Nanobody design against a diatom BolA-like protein

Target, a BolA-like protein from Bacillariophyta: MSEVADQVKQVCETNFAPVEFVECIDESDGCGAKLRLTIASDVFDKVPLIQRHRKVQKILNEAGLGMDQIHAITIKAWTIEQYRKKQAA

Starting nanobody (VHH): EVQLVESGGGLVQPGGSLRLSCTASGMGFSILEMGWYRQAPGNQRELAATINSGGSTKYADSVKGRFTISRDKNTVYLQMNSLKPEDTAVYYCHLLDLGGGDEIANYWGQGTQVTVSS

Predicted complex (target, then binder):
Amino acid sequence: MSEVADQVKQVCETNFAPVEFVECIDESDGCGAKLRLTIASDVFDKVPLIQRHRKVQKILNEAGLGMDQIHAITIKAWTIEQYRKKQAA
Amino acid sequence: EVQLVESGGGLVQPGGSLRLSCTASGMGFSILEMGWYRQAPGNQRELAATINSGGSTKYADSVKGRFTISRDKNTVYLQMNSLKPEDTAVYYCHLLDLGGGDEIANYWGQGTQVTVSS
């Protein structure tokens, strides 16, 4: 588990509170260059997918977790309802 | 996997022009948006210009009227005219890829240096 992935998780937990779920997986052998991020929060309610993505990326940039360290990131920004549907399946 | 290959940076005098290009290659991606972001030393990365799949563009206020973004299939271009010293930065190509399951993937290029100096 990489320090960058842990930092991303914590920043998202703080900035998208209240969150139902946050997970950040480092797919790059621990160097933080490639991440998979899932956030479930009502902050995304009635927000179009691309605008959710932009909210997340802006927060990461402001926290110094931008493109210098993260070369690729995949973001699932879900409402809590969407997350719970995935869990029920 | 997606690869972004940038070119066109360099040293130019104030008032000059440069044209950046970036080609996305790989399999299994759908372009939602491509664009250019820039970062000067000691600053946070900022948007310069984006173009979405429908051809709609967005520009930072600091470059409006001087920069023009365009796209031909998987290649995005940034025409930079009337360059100023404050445009000096590393310019990064950016791709938003639509994935399955309501996810969006970001890909970033390695950056190309633009230096505007007399």

The site spans a helical patch of the target (Leu49, Ile50, His53, Arg54), a strand running from Ala72 to Trp78, and the loop holding Met67 and His71. The starting binder lays CDR3 along that strand, with backbone hydrogen bonds from its Ile104, Asn106 and framework Trp108. Numbering is sequential along each chain.

Every structure and outcome here comes from computational prediction, and no binding has been measured. Each round modifies the baseline, the best design up to that point.

Round 1. Ile104 to Asn, in CDR3, leaves a weaker predicted binder. The isoleucine packs against target Leu49, Ile50 and His53 while its backbone pairs with Ile75. With asparagine, the binder has no reliable placement. A polar amide probably suits this largely nonpolar patch poorly.

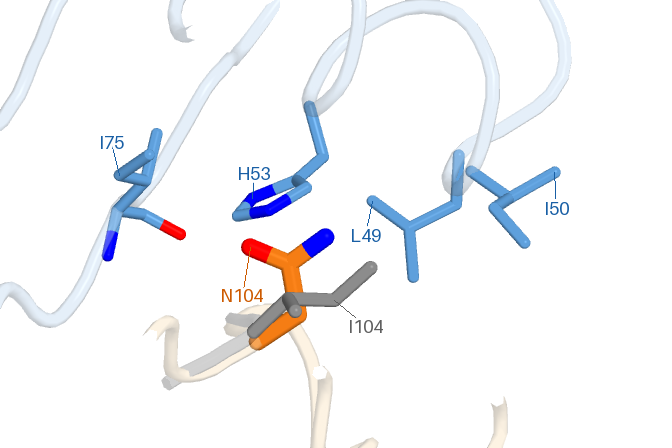
Ile104 to Asn, with the old side chain gray, the new one orange, and target Leu49, Ile50, His53 and Ile75 blue. In every panel, a dashed line is a polar contact in that particular model; the text goes by what most predictions agree on, which may be fewer bonds.

Round 2. Following Leu96 to Thr, Glu103 to Gln and Tyr107 to Asn, all in CDR3, predicted binding is reduced. In the baseline, Leu96 rests on target His53, Glu103 forms salt bridges with Arg36 and Lys76, and Tyr107 lies against Ala72. The variant's pose is uncertain, and the loss cannot be assigned to one substitution.

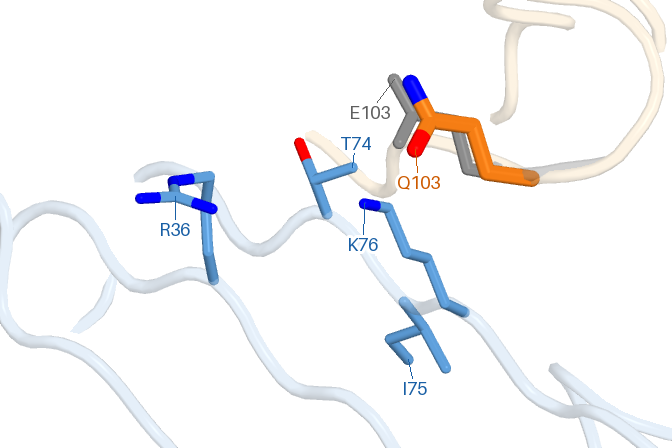
Glu103 to Gln, with target Arg36, Thr74, Ile75 and Lys76.

Round 3. Asp102 to Lys with Tyr107 to Arg, both in CDR3, is probably a neutral change for binding. Either residue at 102 only grazes target Leu49 and Trp78. Arg107 gives up the contact with Ala72, while framework Tyr37 gains one with target Met67. Neither original side chain seems essential, and the baseline stays.

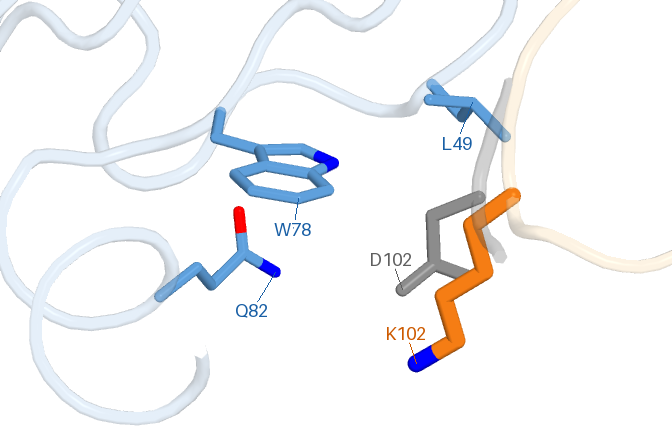
Asp102 to Lys, with target Leu49, Trp78 and Gln82.

Round 4. Comparing Ile104 to Pro with the baseline, the predicted advantage goes to the baseline. No dependable pose emerges. Proline lacks the amide hydrogen used in backbone pairing with target Ile75, and it probably cannot fill the space beside Leu49, Ile50 and His53 as isoleucine does.

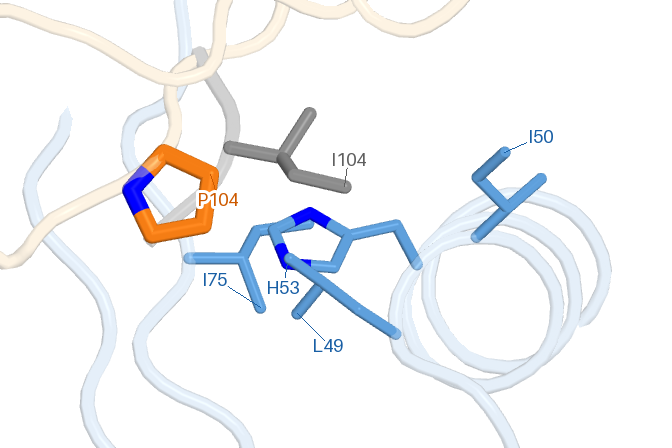
Ile104 to Pro, with target Leu49, Ile50, His53 and Ile75.

Round 5. Leu96 to Pro with Asp102 to Asn is predicted to make a far poorer binder. Leu96 packs on target His53, whereas Asp102 is peripheral, and the variant has no settled pose. Proline could both remove that packing and distort the base of CDR3, though its effect is not isolated.

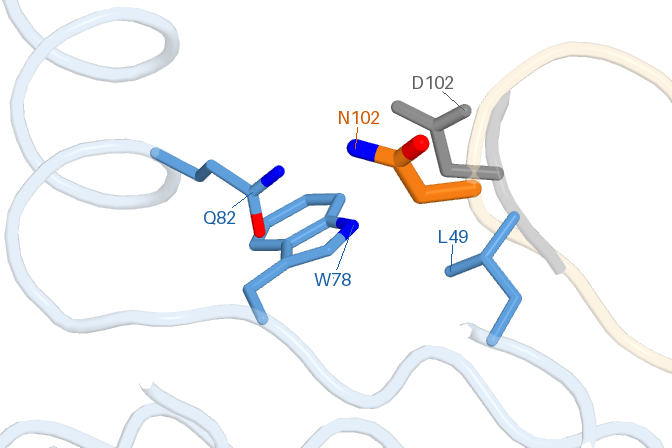
Asp102 to Asn, with target Leu49, Trp78 and Gln82.

Round 6. Introduced together, Glu33 to Val in CDR1 and Gly101 to Ala and Glu103 to Asp in CDR3 compromise predicted affinity. In the baseline, Glu33 pairs with target Arg54, Gly101 brushes Trp78, and Glu103 reaches Arg36 and Lys76. Aspartate keeps the charge at 103 on a shorter arm, but the variant cannot be placed reliably and the cause is unresolved.

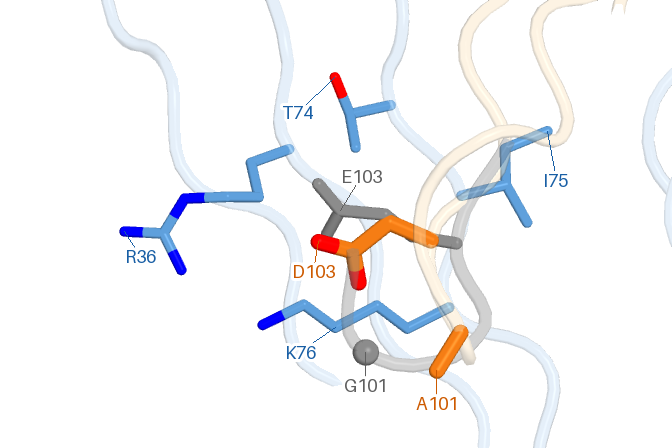
Glu103 to Asp and Gly101 to Ala, with target Arg36, Thr74, Ile75 and Lys76.

Round 7. Ala105 to Leu, in CDR3, leaves an about equally good binder in the prediction. Leucine packs on target Thr74 as alanine does, while its neighbor Ile104 loses contact with target Ile50. There appears to be room for a larger side chain, but this one brings no net gain and is not kept.

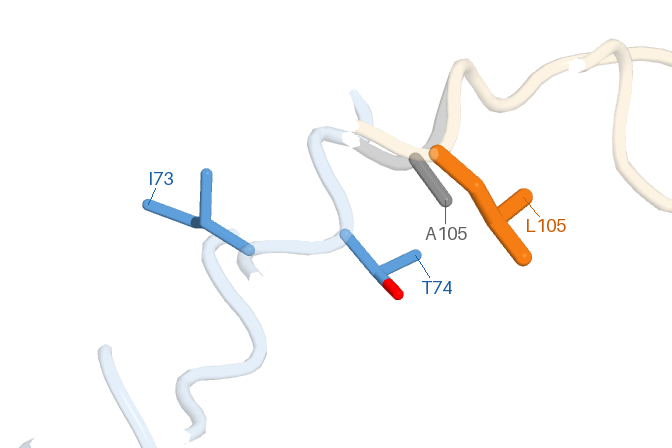
Ala105 to Leu, with target Ile73 and Thr74.

Round 8. After Asp102 to Asn and Ile104 to Val, modelled binding is reduced and the pose becomes uncertain. Valine retains isoleucine's branching but is a carbon shorter, so it may fall short of target Leu49, Ile50 and His53. The loss of charge at 102 could also contribute.

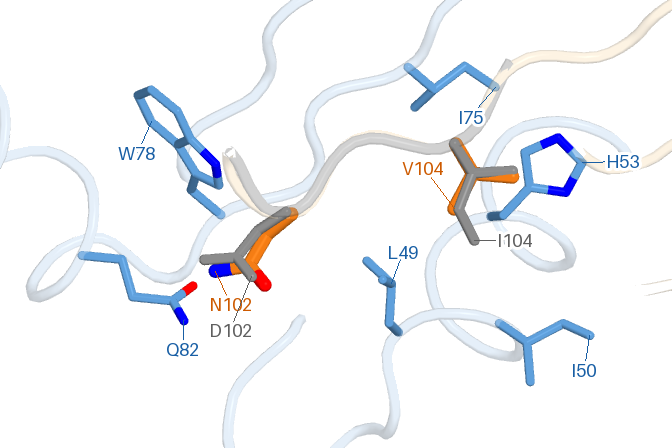
Ile104 to Val and Asp102 to Asn, with target Leu49, Ile50, His53, Ile75, Trp78 and Gln82.

Round 9. Glu103 to Ala probably gives a better binder, and it becomes the baseline. The salt bridges to target Arg36 and Lys76 disappear, as does packing on Thr74, leaving alanine against Lys76. The contacts alone do not explain the gain. One possibility is that exposed salt bridges repay little of the cost of desolvating and immobilizing a glutamate.

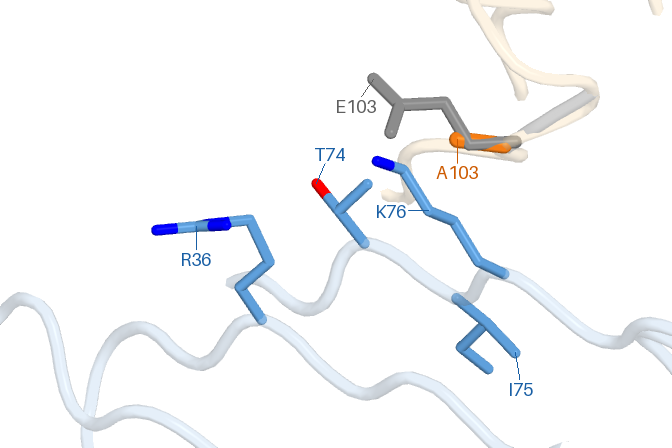
Glu103 to Ala, with target Arg36, Thr74, Ile75 and Lys76.

Round 10. For Asp97 to Met with Tyr107 to Met, both in CDR3, the variant has a large predicted advantage, and both are carried forward. Position 97 has no stable target contact before or after. Met107 packs on target Ala72, which the tyrosine no longer holds in the Ala103 design. Binder Trp108 gains hydrogen bonds to the backbones of target Met67 and His71, and Asn106 shifts its packing from Ile73 to Met67. Binder Glu33 loses its salt bridge to Arg54, and binder Arg45 leaves Met67. Flexible methionine may help this end of the strand seat, but the pair shares the credit.

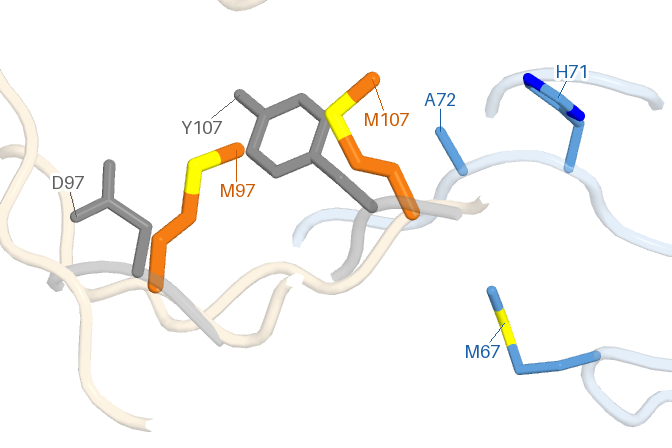
Tyr107 to Met and Asp97 to Met, with target Met67, His71 and Ala72.

Round 11. Gly101 to Arg with Ala103 to Pro is predicted to yield a much poorer binder, with no trustworthy pose. In the baseline, the Gly101 backbone hydrogen-bonds to target Trp78 and Ala103 packs on Lys76. Replacing glycine and adding proline both restrict the backbone, which may disturb CDR3 where it joins the strand.

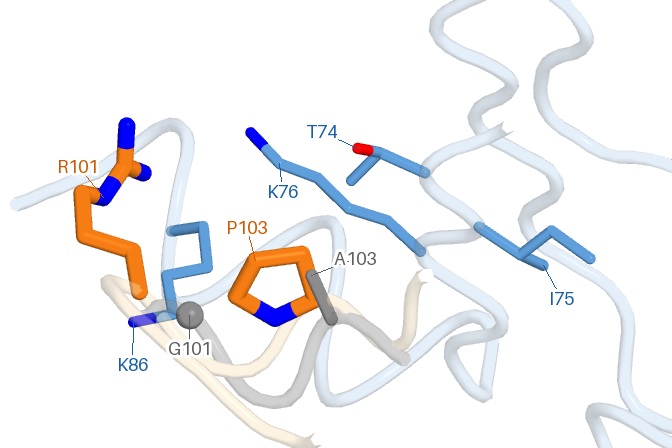
Ala103 to Pro and Gly101 to Arg, with target Thr74, Ile75, Lys76 and Lys86.

Round 12. Introduced into the current baseline, Ile104 to Asn severely compromises computed affinity. Once again the binder cannot be placed with confidence. The gains elsewhere in CDR3 apparently do not replace nonpolar packing against target Leu49, Ile50 and His53.

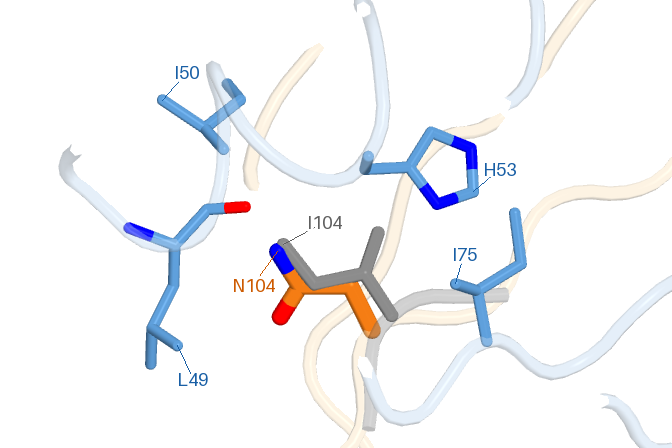
Ile104 to Asn, with target Leu49, Ile50, His53 and Ile75.

Round 13. Ala105 to Val with Asn106 to Ser, in CDR3, leaves a stronger predicted binder, which becomes the baseline. Valine keeps the packing on target Thr74. Serine keeps the backbone pairing with Ile73 but gives up asparagine's hydrogen bonds to His53 and Gln57 and its contact with Met67. Binder Glu33 and Arg45 regain Arg54 and Met67 respectively, while Trp108 loses its hydrogen bond to Met67. Valine's preference for strands may help, although neither substitution is tested alone.

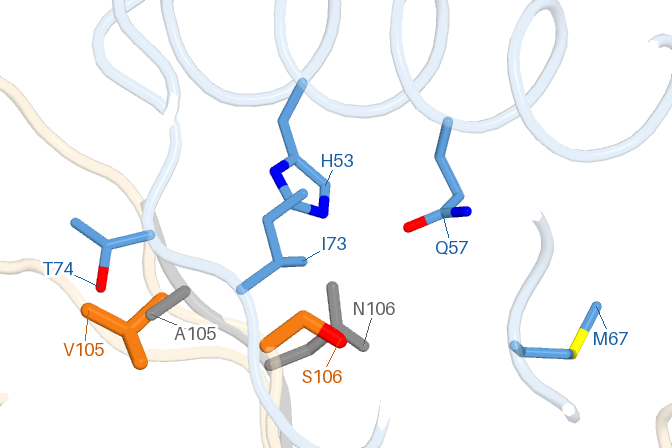
Asn106 to Ser and Ala105 to Val, with target His53, Gln57, Met67, Ile73 and Thr74.

Round 14. Following Glu33 to Lys in CDR1 and Gly100 to Asp in CDR3, predicted binding is essentially unaltered, and the baseline stays. Lys33 puts a positive charge near target Arg54 in place of a salt bridge, while position 100 only skims Lys76 either way. Unless the substitutions offset each other, that salt bridge contributes little.

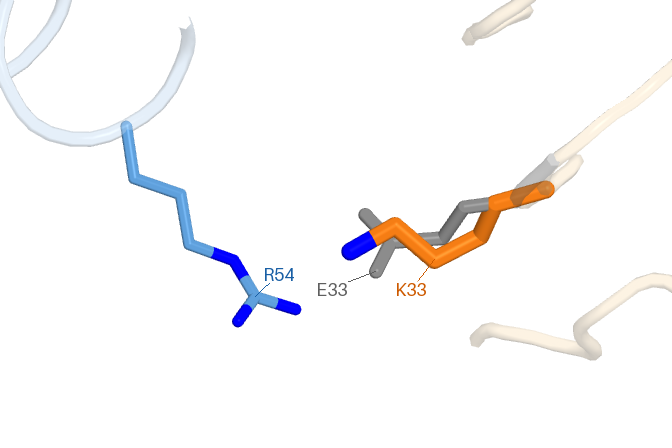
Glu33 to Lys, with target Arg54.

Round 15. Met97 to Asp, Ala103 to Glu and Ser106 to Asn, all returns to starting residues, probably make a far worse binder. Asn106 recovers its hydrogen bond to target Gln57 and packs on His53 and Ile73. Glu103 packs on Thr74 and Lys76 without forming salt bridges, and Asp97 stays off the target. Binder Met107 loses Ala72, and Asp102 trades packing on Leu49 for a backbone hydrogen bond to Trp78. The added acids may cost more than the restored contacts return.

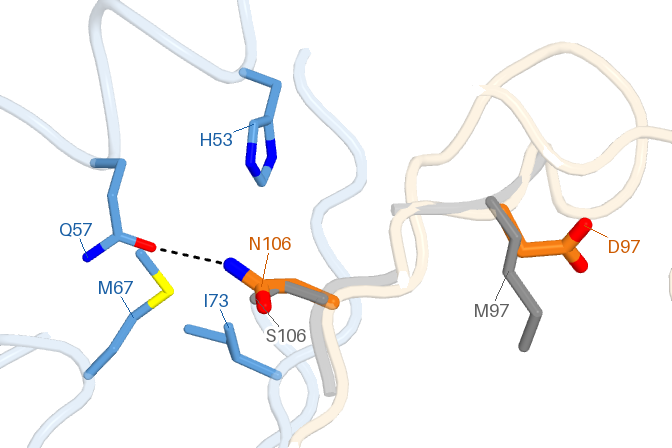
Ser106 to Asn and Met97 to Asp, with target His53, Gln57, Met67 and Ile73.

Round 16. Leu32 to Ile, in CDR1, ties with the baseline in predicted binding and is not adopted. Both side chains make only glancing contact with target Ile50, so exchanging isomers at this edge plausibly matters little.

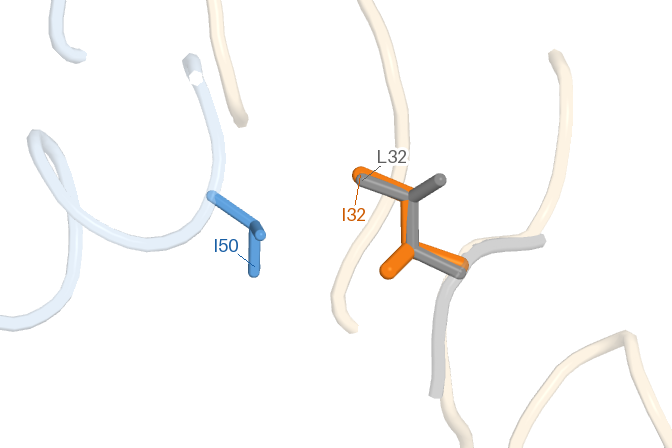
Leu32 to Ile, with target Ile50.

Round 17. Ala103 to Glu with Met107 to Tyr is predicted to produce a poorer binder. Glu103 restores the salt bridges to target Arg36 and Lys76, Tyr107 packs on Ala72, and binder Leu32, Arg45 and Tyr92 pick up contacts. However, Gly101 loses its hydrogen bond to target Trp78, and Ile104 loses Ile50. The restored residues may shift CDR3 out of its preferred fit.

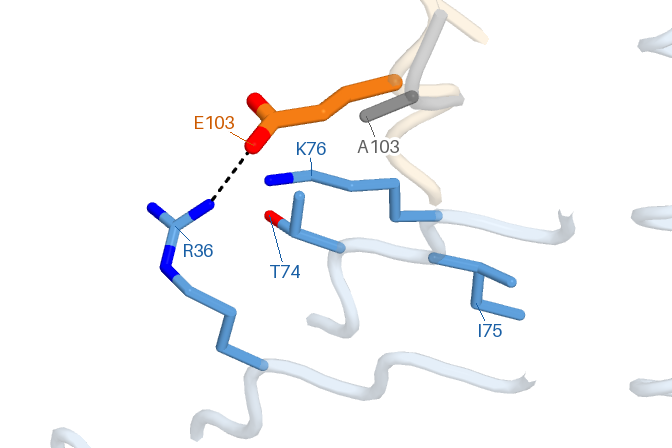
Ala103 to Glu, with target Arg36, Thr74, Ile75 and Lys76.

Round 18. Introduced together, Leu32 to Pro and Leu96 to Ser sharply lower predicted affinity. Leu32 skims target Ile50 and Leu96 packs on Ile50 and His53, but neither replacement holds a contact. Binder Ile104 also loses Ile50, Glu33 loses Arg54, and Trp108 stops packing on His71. Serine probably leaves a gap in the nonpolar cluster, though proline in CDR1 may share responsibility.

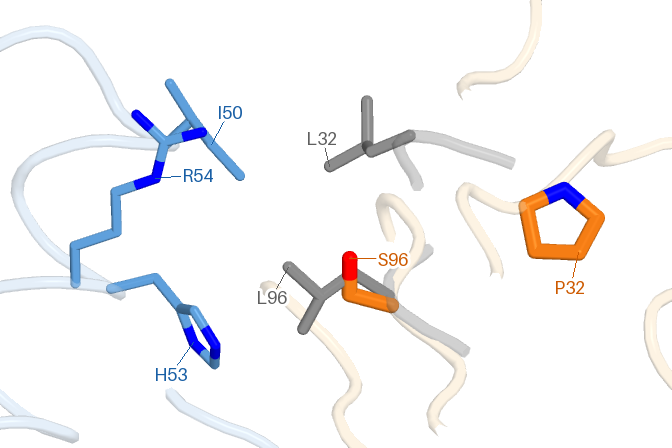
Leu96 to Ser and Leu32 to Pro, with target Ile50, His53 and Arg54.

Round 19. Met97 to Ala, Gly99 to Leu and Gly100 to Pro, all in CDR3, leave a stronger predicted binder, and all are kept. Ala97 and Pro100 have no lasting target contact, and Leu99 only brushes Thr74. Elsewhere, binder Asp102 gains a hydrogen bond to target Gln82, while Ser106 and Trp108 gain contacts with Met67 as Arg45 leaves it. Replacing two glycines may stiffen the loop in a useful shape.

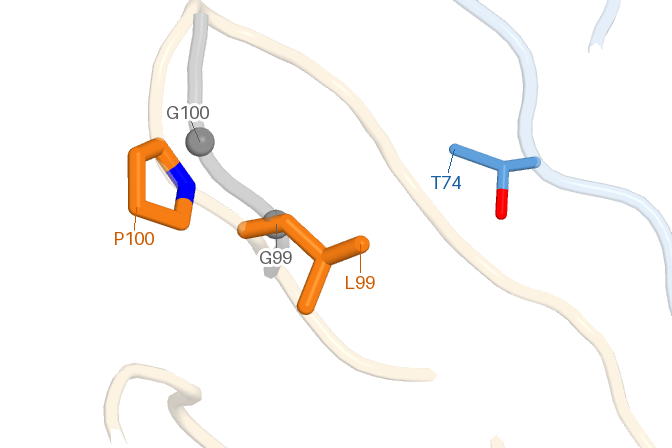
Gly99 to Leu and Gly100 to Pro, with target Thr74.

The round 19 design is the best overall, with a confidently modelled interface and far better predicted binding than the start. It carries Ala97, Leu99, Pro100, Ala103, Val105, Ser106 and Met107.

Final sequence: EVQLVESGGGLVQPGGSLRLSCTASGMGFSILEMGWYRQAPGNQRELAATINSGGSTKYADSVKGRFTISRDKNTVYLQMNSLKPEDTAVYYCHLLALLPGDAIVSMWGQGTQVTVSS

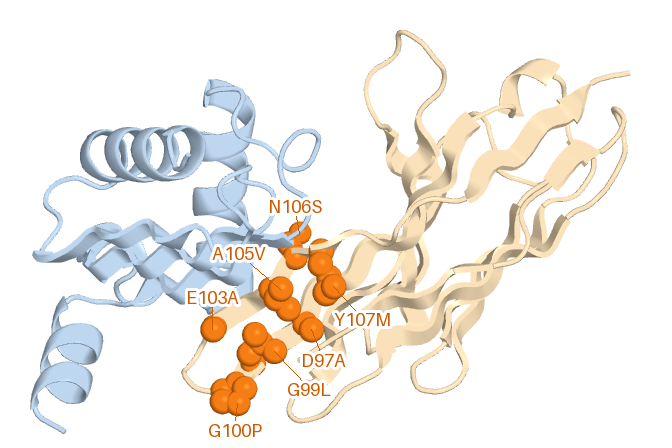
The final complex, with the target pale blue, the binder pale orange, and side chains that differ from the start as orange spheres.

The predictions favor a binder that pairs its backbone with the target's strand, through positions 104, 106 and 108 to Ile75, Ile73 and His71. They favor isoleucine at 104 and leucine at 96 against the target's Leu49, Ile50 and His53 patch, with Trp108 over Met67 and His71. The evidence is most direct for Ile104, since Leu96 changes only in combinations.

Along the strand, the preferred binder residues are uncharged: alanine at 103 against target Lys76, valine at 105 against Thr74, serine at 106 by Met67 and methionine at 107 against Ala72. Of these, only the gain from alanine is isolated. Ahead of them, the best model keeps Gly101 bonded to target Trp78 and Asp102 to Gln82, and it accommodates leucine and proline at 99 and 100.

The predictions argue against polar or shorter side chains at 96 and 104, and against proline at 96, 103 or 104. They also give little reason to chase salt bridges with target Arg36, Arg54 or Lys76 at the expense of nonpolar packing and backbone pairing.